# Antibody loop swaps against a bacterial DUF3846 protein

The target was a bacterial protein containing a DUF3846 domain, and the binder was an antibody Fv. The structures and all effects on binding described here were computed, not measured.

Target sequence: MTATTAGYRALLVPAALDQPIRDIVIADNGDDGLADLRRHINCNYIEHVTGPRCSLWVDEEGAISAPPRPSNPRIDRLLHRTDGWSIRGNVVITGRTTADGETGSLPAEDAARLMQELAR

Starting heavy and light chains: VH: QVQLQQSGAELVKPGASVKLSCTPSGFDYTSDYIQWVKQRPEQGLEWIGRINLESGFTKYDPKFQGKATITADTSSNTAYLQLSSLTSEDTAVYYCASPDGSVSTNDAFAYWGQGTTVTVSS VL: DIEMTQSPSSLGVSVGEKVTMSCKSSQNLYSEIFEANLLAWYQQKPGQSPKLLIYWASTRYSGVPDRFTGTGSGTDFTLTISSVKAEDLAVYYCQQYFTKPLTFGAGTKLELK

Modelled complex:
Amino acid sequence: MTATTAGYRALLVPAALDQPIRDIVIADNGDDGLADLRRHINCNYIEHVTGPRCSLWVDEEGAISAPPRPSNPRIDRLLHRTDGWSIRGNVVITGRTTADGETGSLPAEDAARLMQELAR
Amino acid sequence: QVQLQQSGAELVKPGASVKLSCTPSGFDYTSDYIQWVKQRPEQGLEWIGRINLESGFTKYDPKFQGKATITADTSSNTAYLQLSSLTSEDTAVYYCASPDGSVSTNDAFAYWGQGTTVTVSS
Amino acid sequence: DIEMTQSPSSLGVSVGEKVTMSCKSSQNLYSEIFEANLLAWYQQKPGQSPKLLIYWASTRYSGVPDRFTGTGSGTDFTLTISSVKAEDLAVYYCQQYFTKPLTFGAGTKLELK
Repeated sequence: MTATTAGYRALLVPAALDQPIRDIVIADNGDDGLADLRRHINCNYIEHVTGPRCSLWVDEEGAISAPPRPSNPRIDRLLHRTDGWSIRGNVVITGRTTADGETGSLPAEDAARLMQELAR
Repeated sequence: QVQLQQSGAELVKPGASVKLSCTPSGFDYTSDYIQWVKQRPEQGLEWIGRINLESGFTKYDPKFQGKATITADTSSNTAYLQLSSLTSEDTAVYYCASPDGSVSTNDAFAYWGQGTTVTVSS
Repeated sequence: DIEMTQSPSSLGVSVGEKVTMSCKSSQNLYSEIFEANLLAWYQQKPGQSPKLLIYWASTRYSGVPDRFTGTGSGTDFTLTISSVKAEDLAVYYCQQYFTKPLTFGAGTKLELK
């Protein structure tokens, strides 16, 4: 058996402030991983934003749903979003996505920093 | 190599509508956003909005809501910008643009079409 | 909307000179999540489309000569051309992509004396 079940580590940032920010594992970079992302975010379509150290995954439909999904205050504060552009619903933060489309684990140091920033 | 091919120049009368096209080729990263940008002569650049070619979802600068309609045809991998109720203020060059997969996605534009000139003349 | 202010509006230079131009935003462009300033610089030569020079405020896009340097953070950003060449005559635009709507500065036009 050469099974690699190594998913990649991510943070789940719930919109509900009474829900904790949690470490999660995304299964892979294929269909199972996309299903994990959709399940955690609870959405059909994902918007993905890649930065130099991490990627942000959000519900592309969140602001246009009927009714609109709840805003994510933890994320909106750090992105400095105004009401018309608020991020809605749960957000997943992963490691960086390379030009090949490979998304990696969020490094432990980055996860710790982000948990502190998002909890303030 | 990514290229964005835009439709040809348009000369139109006030009150008419026009539909511009943008067809990417060689496009190969994880996000398929096409942005539309307006440039009037001797003026700067104005972001109109964007479309996700995969999902069809759009976002617009509020200034262009009601003026601009961005659509896509997934079978031809082509984005469209429709401008309605044309006035002289709509005379401009219209660009489509797209990010590189290795830059901050969606919003810094590595690839630009050649531009489509729209002239609104009475 | 985030307002982007570029200065000067135009600048006359000689080949070989160092050029500095300013871009100021009405809001901090630093993203704590990405640990980056979400600002880009573009070059537009007459009759051509804009070309990306710099993203994340200081990272040169592929193929951009190293005489182009982006610096700054927060609300104050600078594009420097260390030794101007004739082919650098263009209008230079900054753009924030911190939040929507995306906004551009009015440009700095670089001209030969």

Numbering runs sequentially along each chain rather than by an antibody scheme. Binder residues are marked heavy or light, and the others belong to the target.

The site had an acidic side, where CDR-H2 met E47, E60 and E61, and a hydrophobic patch around L56, L78 and L79, occupied by CDR-L1. R53 and R113 flanked that patch, while CDR-L3 lay against H80 and W85. Each mutant was made from, and compared with, the best design so far, called the reference.

## 1. Heavy K59R and T105I

Computed binding for heavy K59R with heavy T105I was essentially unaltered. In CDR-H2, the lysine had formed a salt bridge with E47. The arginine instead hydrogen-bonded to the G84 backbone and kept the packing on W85, perhaps an even trade. The new CDR-H3 isoleucine only grazed T50. Neither swap was kept.

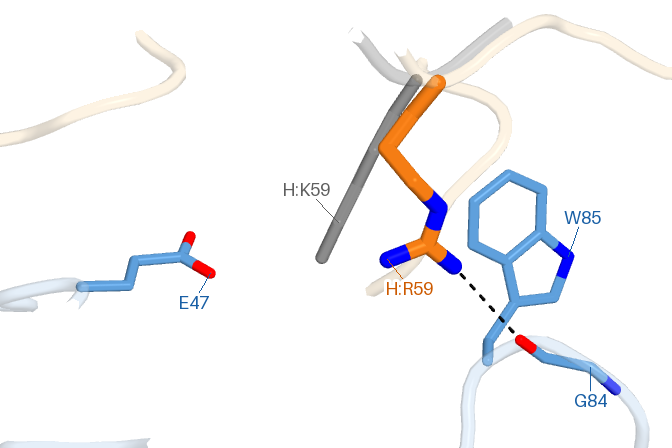
Heavy K59R beside target E47, G84 and W85, with the old side chain gray, the new one orange and target residues blue. Each close-up shows one of several predicted models, with close polar atoms joined by dashes; the text follows the consensus of the predictions, so the two can differ.

## 2. Heavy F57P, light F34V, F98Y and K100E

With heavy F57P and light F34V, F98Y and K100E in place, the binder was predicted to underperform the reference badly. It could not be placed reliably on the target, so no single swap could be blamed. Heavy F57 had covered Y45, E60, E61 and I64, light F34 had lain on V49, G51 and C54, and light F98 and K100 had held the H80 and W85 region. Disturbing all three loops was probably too much, and the reference stood.

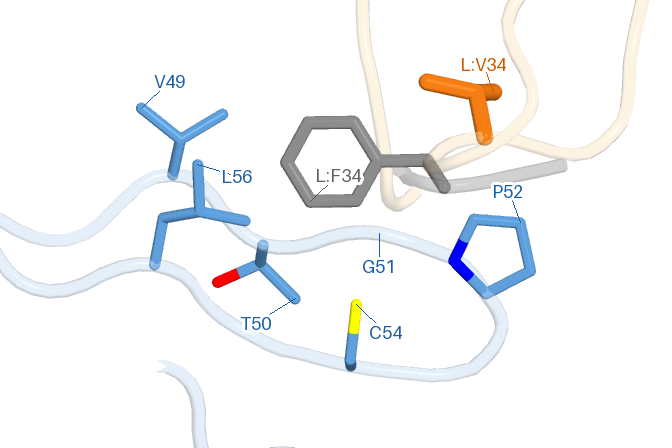
Light F34V with target V49, T50, G51, P52, C54 and L56.

## 3. Heavy S102Y

Heavy S102Y increased the binder's predicted affinity. The CDR-H3 serine had hardly reached A99, whereas the tyrosine packed along A99, D100 and G101. A broad ring suits a stretch with so little side-chain bulk, and this added surface probably explained the gain. This mutant became the reference.

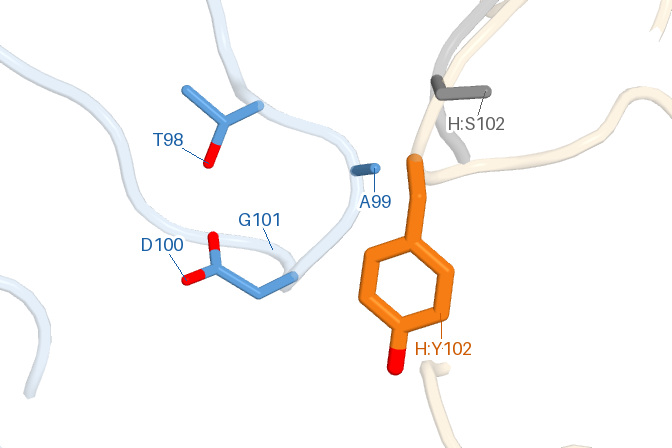
Heavy S102Y near target T98, A99, D100 and G101, with the old binder laid onto the new pose.

## 4. Heavy Y29G, R50N and S55Y, light E35S

If heavy Y29G, R50N and S55Y were made along with light E35S, binding would probably be severely compromised. Heavy R50 lost its salt bridge to E47, and light E35 exchanged its salt bridges to R53 and R113 for a hydrogen bond to R113. Heavy position 55 still packed on Y45, and heavy position 29 had no steady contact either way. The lost charge pairing was the likeliest cause, though it was not isolated. The mutant was dropped.

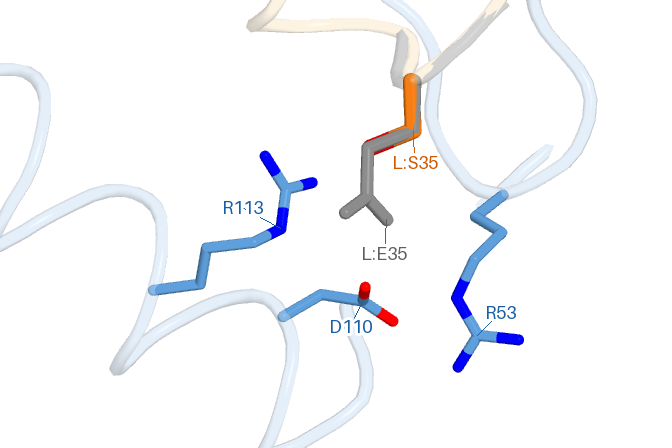
Light E35S with target R53, D110 and R113.

## 5. Heavy S31Q, F57N and T105G, light F98L

Tighter binding was computed for heavy S31Q, F57N and T105G combined with light F98L. Heavy N57 gave up the phenylalanine's packing on Y45 but hydrogen-bonded to E60 and E61, as an amide can and a phenyl ring cannot. Light L98 left L79, stayed on H80 and bonded through its backbone to R81. Heavy Q31 made no steady contact and heavy G105 only brushed T50, while heavy Y102 gained H48 and T97. The credit could not be divided, and all four swaps entered the reference.

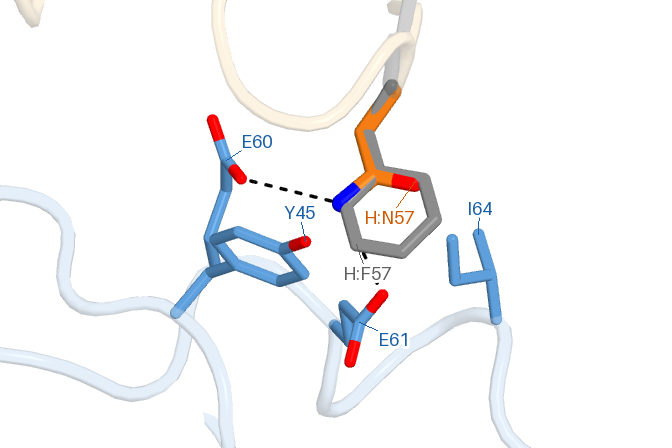
Heavy F57N among target Y45, E60, E61 and I64.

## 6. Light I33L and K100Y

With light I33L and K100Y in place, the modelled binder outperformed the reference. The leucine kept L56, I75 and L78, let go of L79, L114 and R113, and formed a backbone-to-backbone hydrogen bond with L78. Light S31 also bonded to the L78 backbone, suggesting that CDR-L1 had reseated. Light Y100 retained the lysine's packing and backbone hydrogen bond with W85, where an aromatic partner is chemically reasonable. Either swap might have been responsible, and both were carried forward.

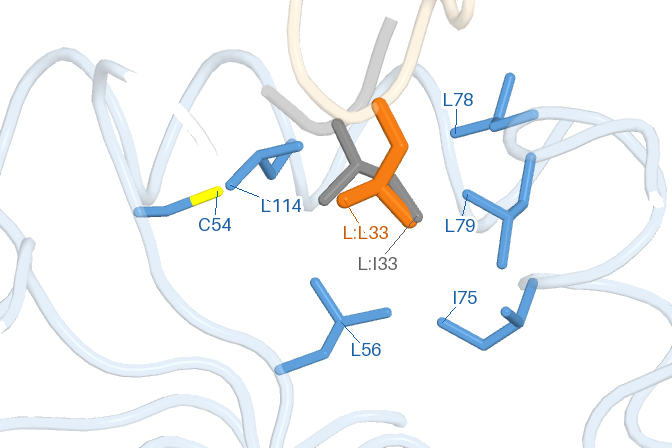
Light I33L among target C54, L56, I75, L78, L79 and L114.

## 7. Heavy E54R

Reversing a CDR-H2 charge with heavy E54R decreased predicted affinity. The glutamate had formed a salt bridge with R38 and packed on Y45. The arginine lost the bridge and scarcely met Y45. Although this side of the target was largely acidic, the local partner was basic, which probably made a positive charge unwelcome. The glutamate stayed.

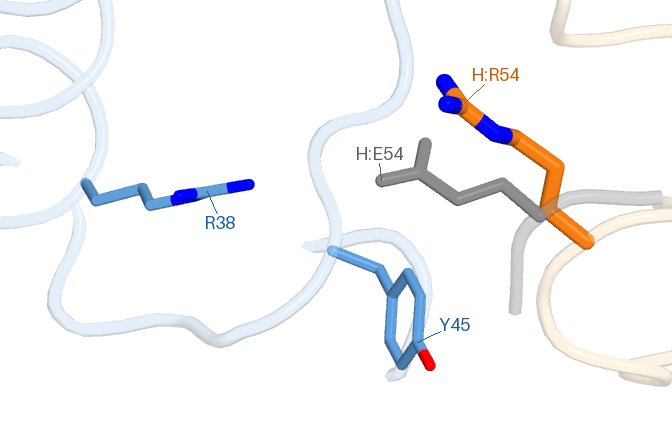
Heavy E54R beside target R38 and Y45.

## 8. Heavy D32V and light E32D

Were heavy D32V and light E32D introduced, binding would probably be greatly weakened. The contacts did not explain this. Light D32 preserved the glutamate's interactions with L78 and H80 and added a backbone bond to R113, while heavy position 32 never held the target steadily. CDR-H3 contacts did shift, with heavy G101 losing T50 and heavy Y102 losing A99, so an indirect effect on loop shape was possible. Both swaps were discarded.

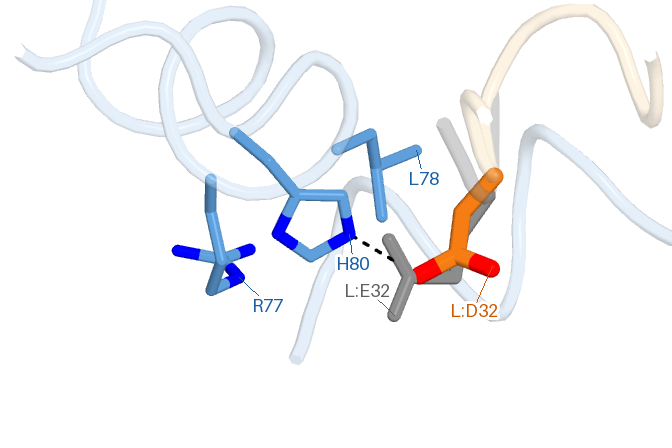
Light E32D with target R77, L78 and H80.

## 9. Light T99I

Computed binding for light T99I was weaker. In CDR-L3, the threonine had packed on R81 and T82 and hydrogen-bonded to T82, including its backbone. Isoleucine, also beta-branched but larger and without a hydroxyl, made only glancing contact with H80. This target loop appeared to favor a small polar partner, and the threonine was retained.

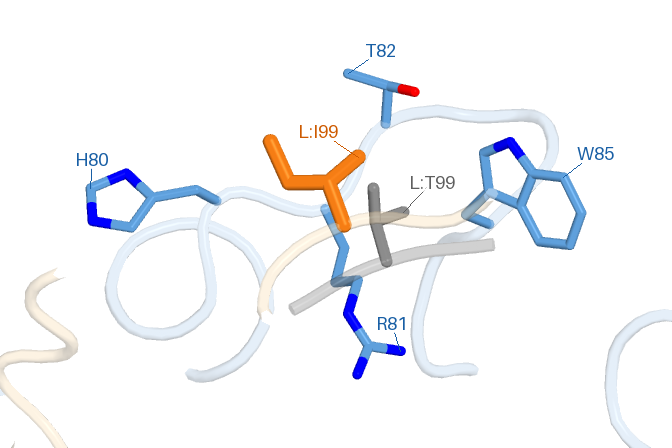
Light T99I near target H80, R81, T82 and W85.

## 10. Heavy G105L, light Y30F, F34Y and W56K

Carrying heavy G105L and light Y30F, F34Y and W56K, the binder was predicted to fall far short of the reference. No trustworthy pose emerged. Light F34 had nestled among V49, T50, G51, C54, L56 and L79, where a hydroxyl might fit poorly. Light W56, in CDR-L2, had covered T50, G51, P52 and R96, and lysine would replace that flat surface with a charge near an arginine. Heavy G105 and light Y30 had been only marginal contacts. The causes could not be separated, and nothing was kept.

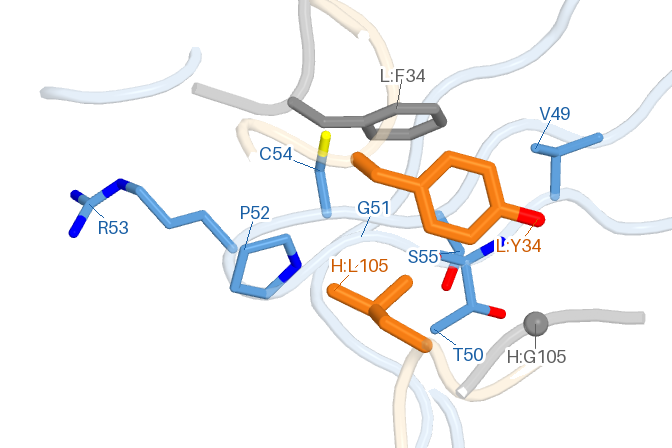
Light F34Y and heavy G105L near target V49 through S55, with the mutant laid onto the earlier design's pose.

## 11. Light L98H

The light L98H swap lowered the binder's expected affinity. Both residues packed on H80, so the direct contact offered no explanation. Nearby, however, light S31 and E32 lost their hydrogen bonds to the L78 backbone, suggesting that the polar ring unsettled CDR-L1. Leucine remained in the reference.

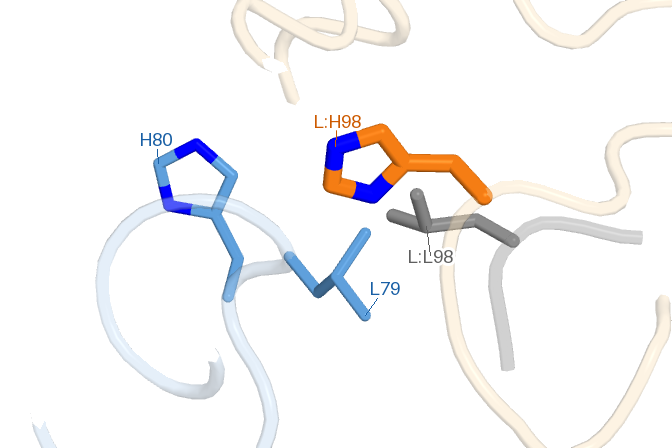
Light L98H beside target L79 and H80.

## 12. Heavy N106M

If heavy N106M were made, binding would probably suffer. The CDR-H3 asparagine had hydrogen-bonded to the backbone of H48, on a target strand. Methionine packed on W85 instead, while heavy K59 lost its own contact there and heavy G101 lost its bond to T50. The new hydrophobic contact apparently did not repay the polar anchoring, and the swap was dropped.

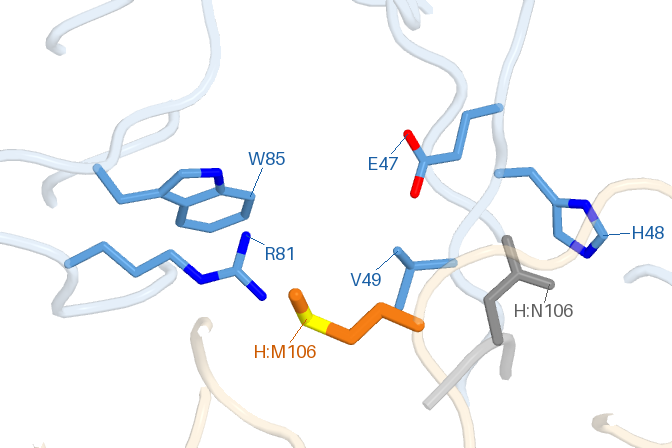
Heavy N106M with target E47, H48, V49, R81 and W85.

## 13. Heavy Y33E, S55D, K59E and S104R

Much weaker binding was computed for heavy Y33E, S55D, K59E and S104R together. The complex could not be modelled with confidence. Heavy Y33 had packed on E47, both it and heavy S55 had hydrogen-bonded to E60, and heavy K59 had rested on W85 near R81. Adding carboxylates around E47 and E60 plausibly caused repulsion, although heavy R104, replacing a serine with no steady contact, could also have contributed. The reference was unchanged.

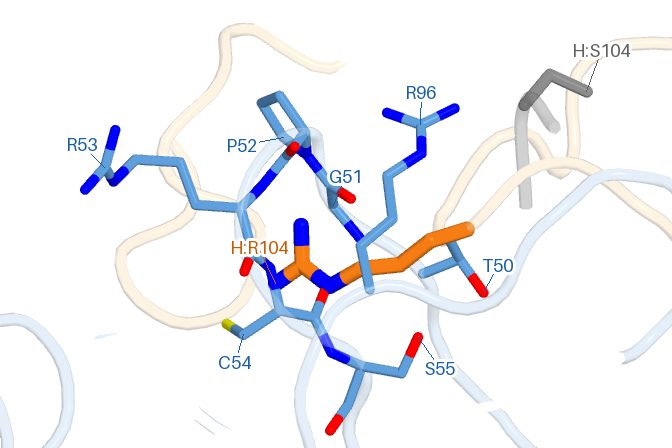
Heavy S104R near target T50 through S55 and R96, with the mutant laid onto the earlier design's pose.

## 14. Light Y100F

With light Y100F in place, the binder underperformed the reference in the prediction. Phenylalanine still packed on W85, but the backbone hydrogen bond to it was gone, and heavy Y102 lost H48 and T97. Because the missing bond came from the main chain, the hydroxyl's role was unclear and may have been to position the loop. The tyrosine was kept.

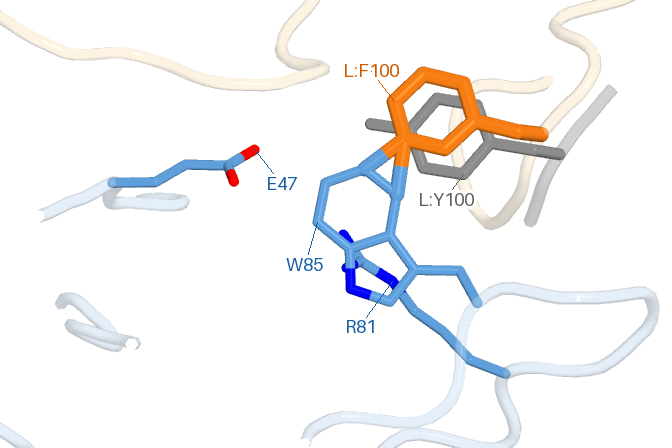
Light Y100F with target E47, R81 and W85.

## What the target wanted

The best design was mutant 6, with a confidently modelled interface and predicted binding far better than the start. It carried heavy S31Q, F57N, S102Y and T105G, and light I33L, F98L and K100Y.

Final heavy and light chains: VH: QVQLQQSGAELVKPGASVKLSCTPSGFDYTQDYIQWVKQRPEQGLEWIGRINLESGNTKYDPKFQGKATITADTSSNTAYLQLSSLTSEDTAVYYCASPDGYVSGNDAFAYWGQGTTVTVSS VL: DIEMTQSPSSLGVSVGEKVTMSCKSSQNLYSELFEANLLAWYQQKPGQSPKLLIYWASTRYSGVPDRFTGTGSGTDFTLTISSVKAEDLAVYYCQQYLTYPLTFGAGTKLELK

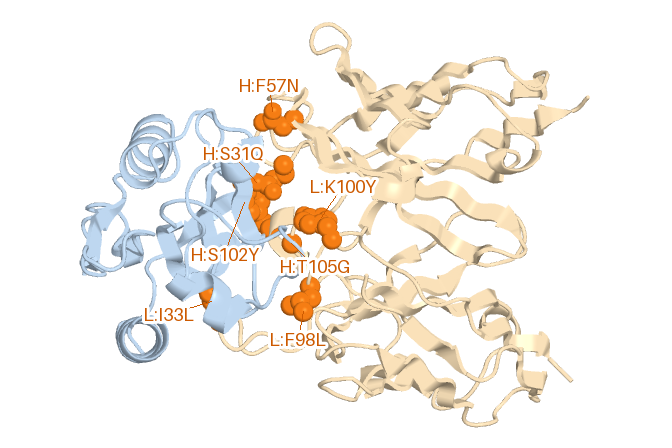
The final complex, with the target pale blue, the binder pale orange and the side chains that differ from the start as orange spheres.

Single swaps gave the clearest guidance. On the heavy chain, the predictions favored tyrosine at 102 against A99 and its neighbors, an acid at 54 facing R38, and asparagine at 106 for the H48 backbone. On the light chain, they favored threonine at 99 against T82, leucine over histidine at 98 beside H80, and tyrosine over phenylalanine at 100 on W85.

The remaining preferences rested on grouped swaps and modelled contacts. The acidic side suited heavy R50 opposite E47 and neutral hydrogen-bond donors at heavy 33, 52, 55 and 57 around E60. The hydrophobic patch and adjoining P52 loop suited light L33, F34 and W56, with light E35 pairing with R53 and R113.

The predictions argued against adding acids near E47 and E60, placing a positive charge opposite R38, trading polar anchors for hydrophobic bulk, or changing several established contacts to unlike chemistry without testing each alone.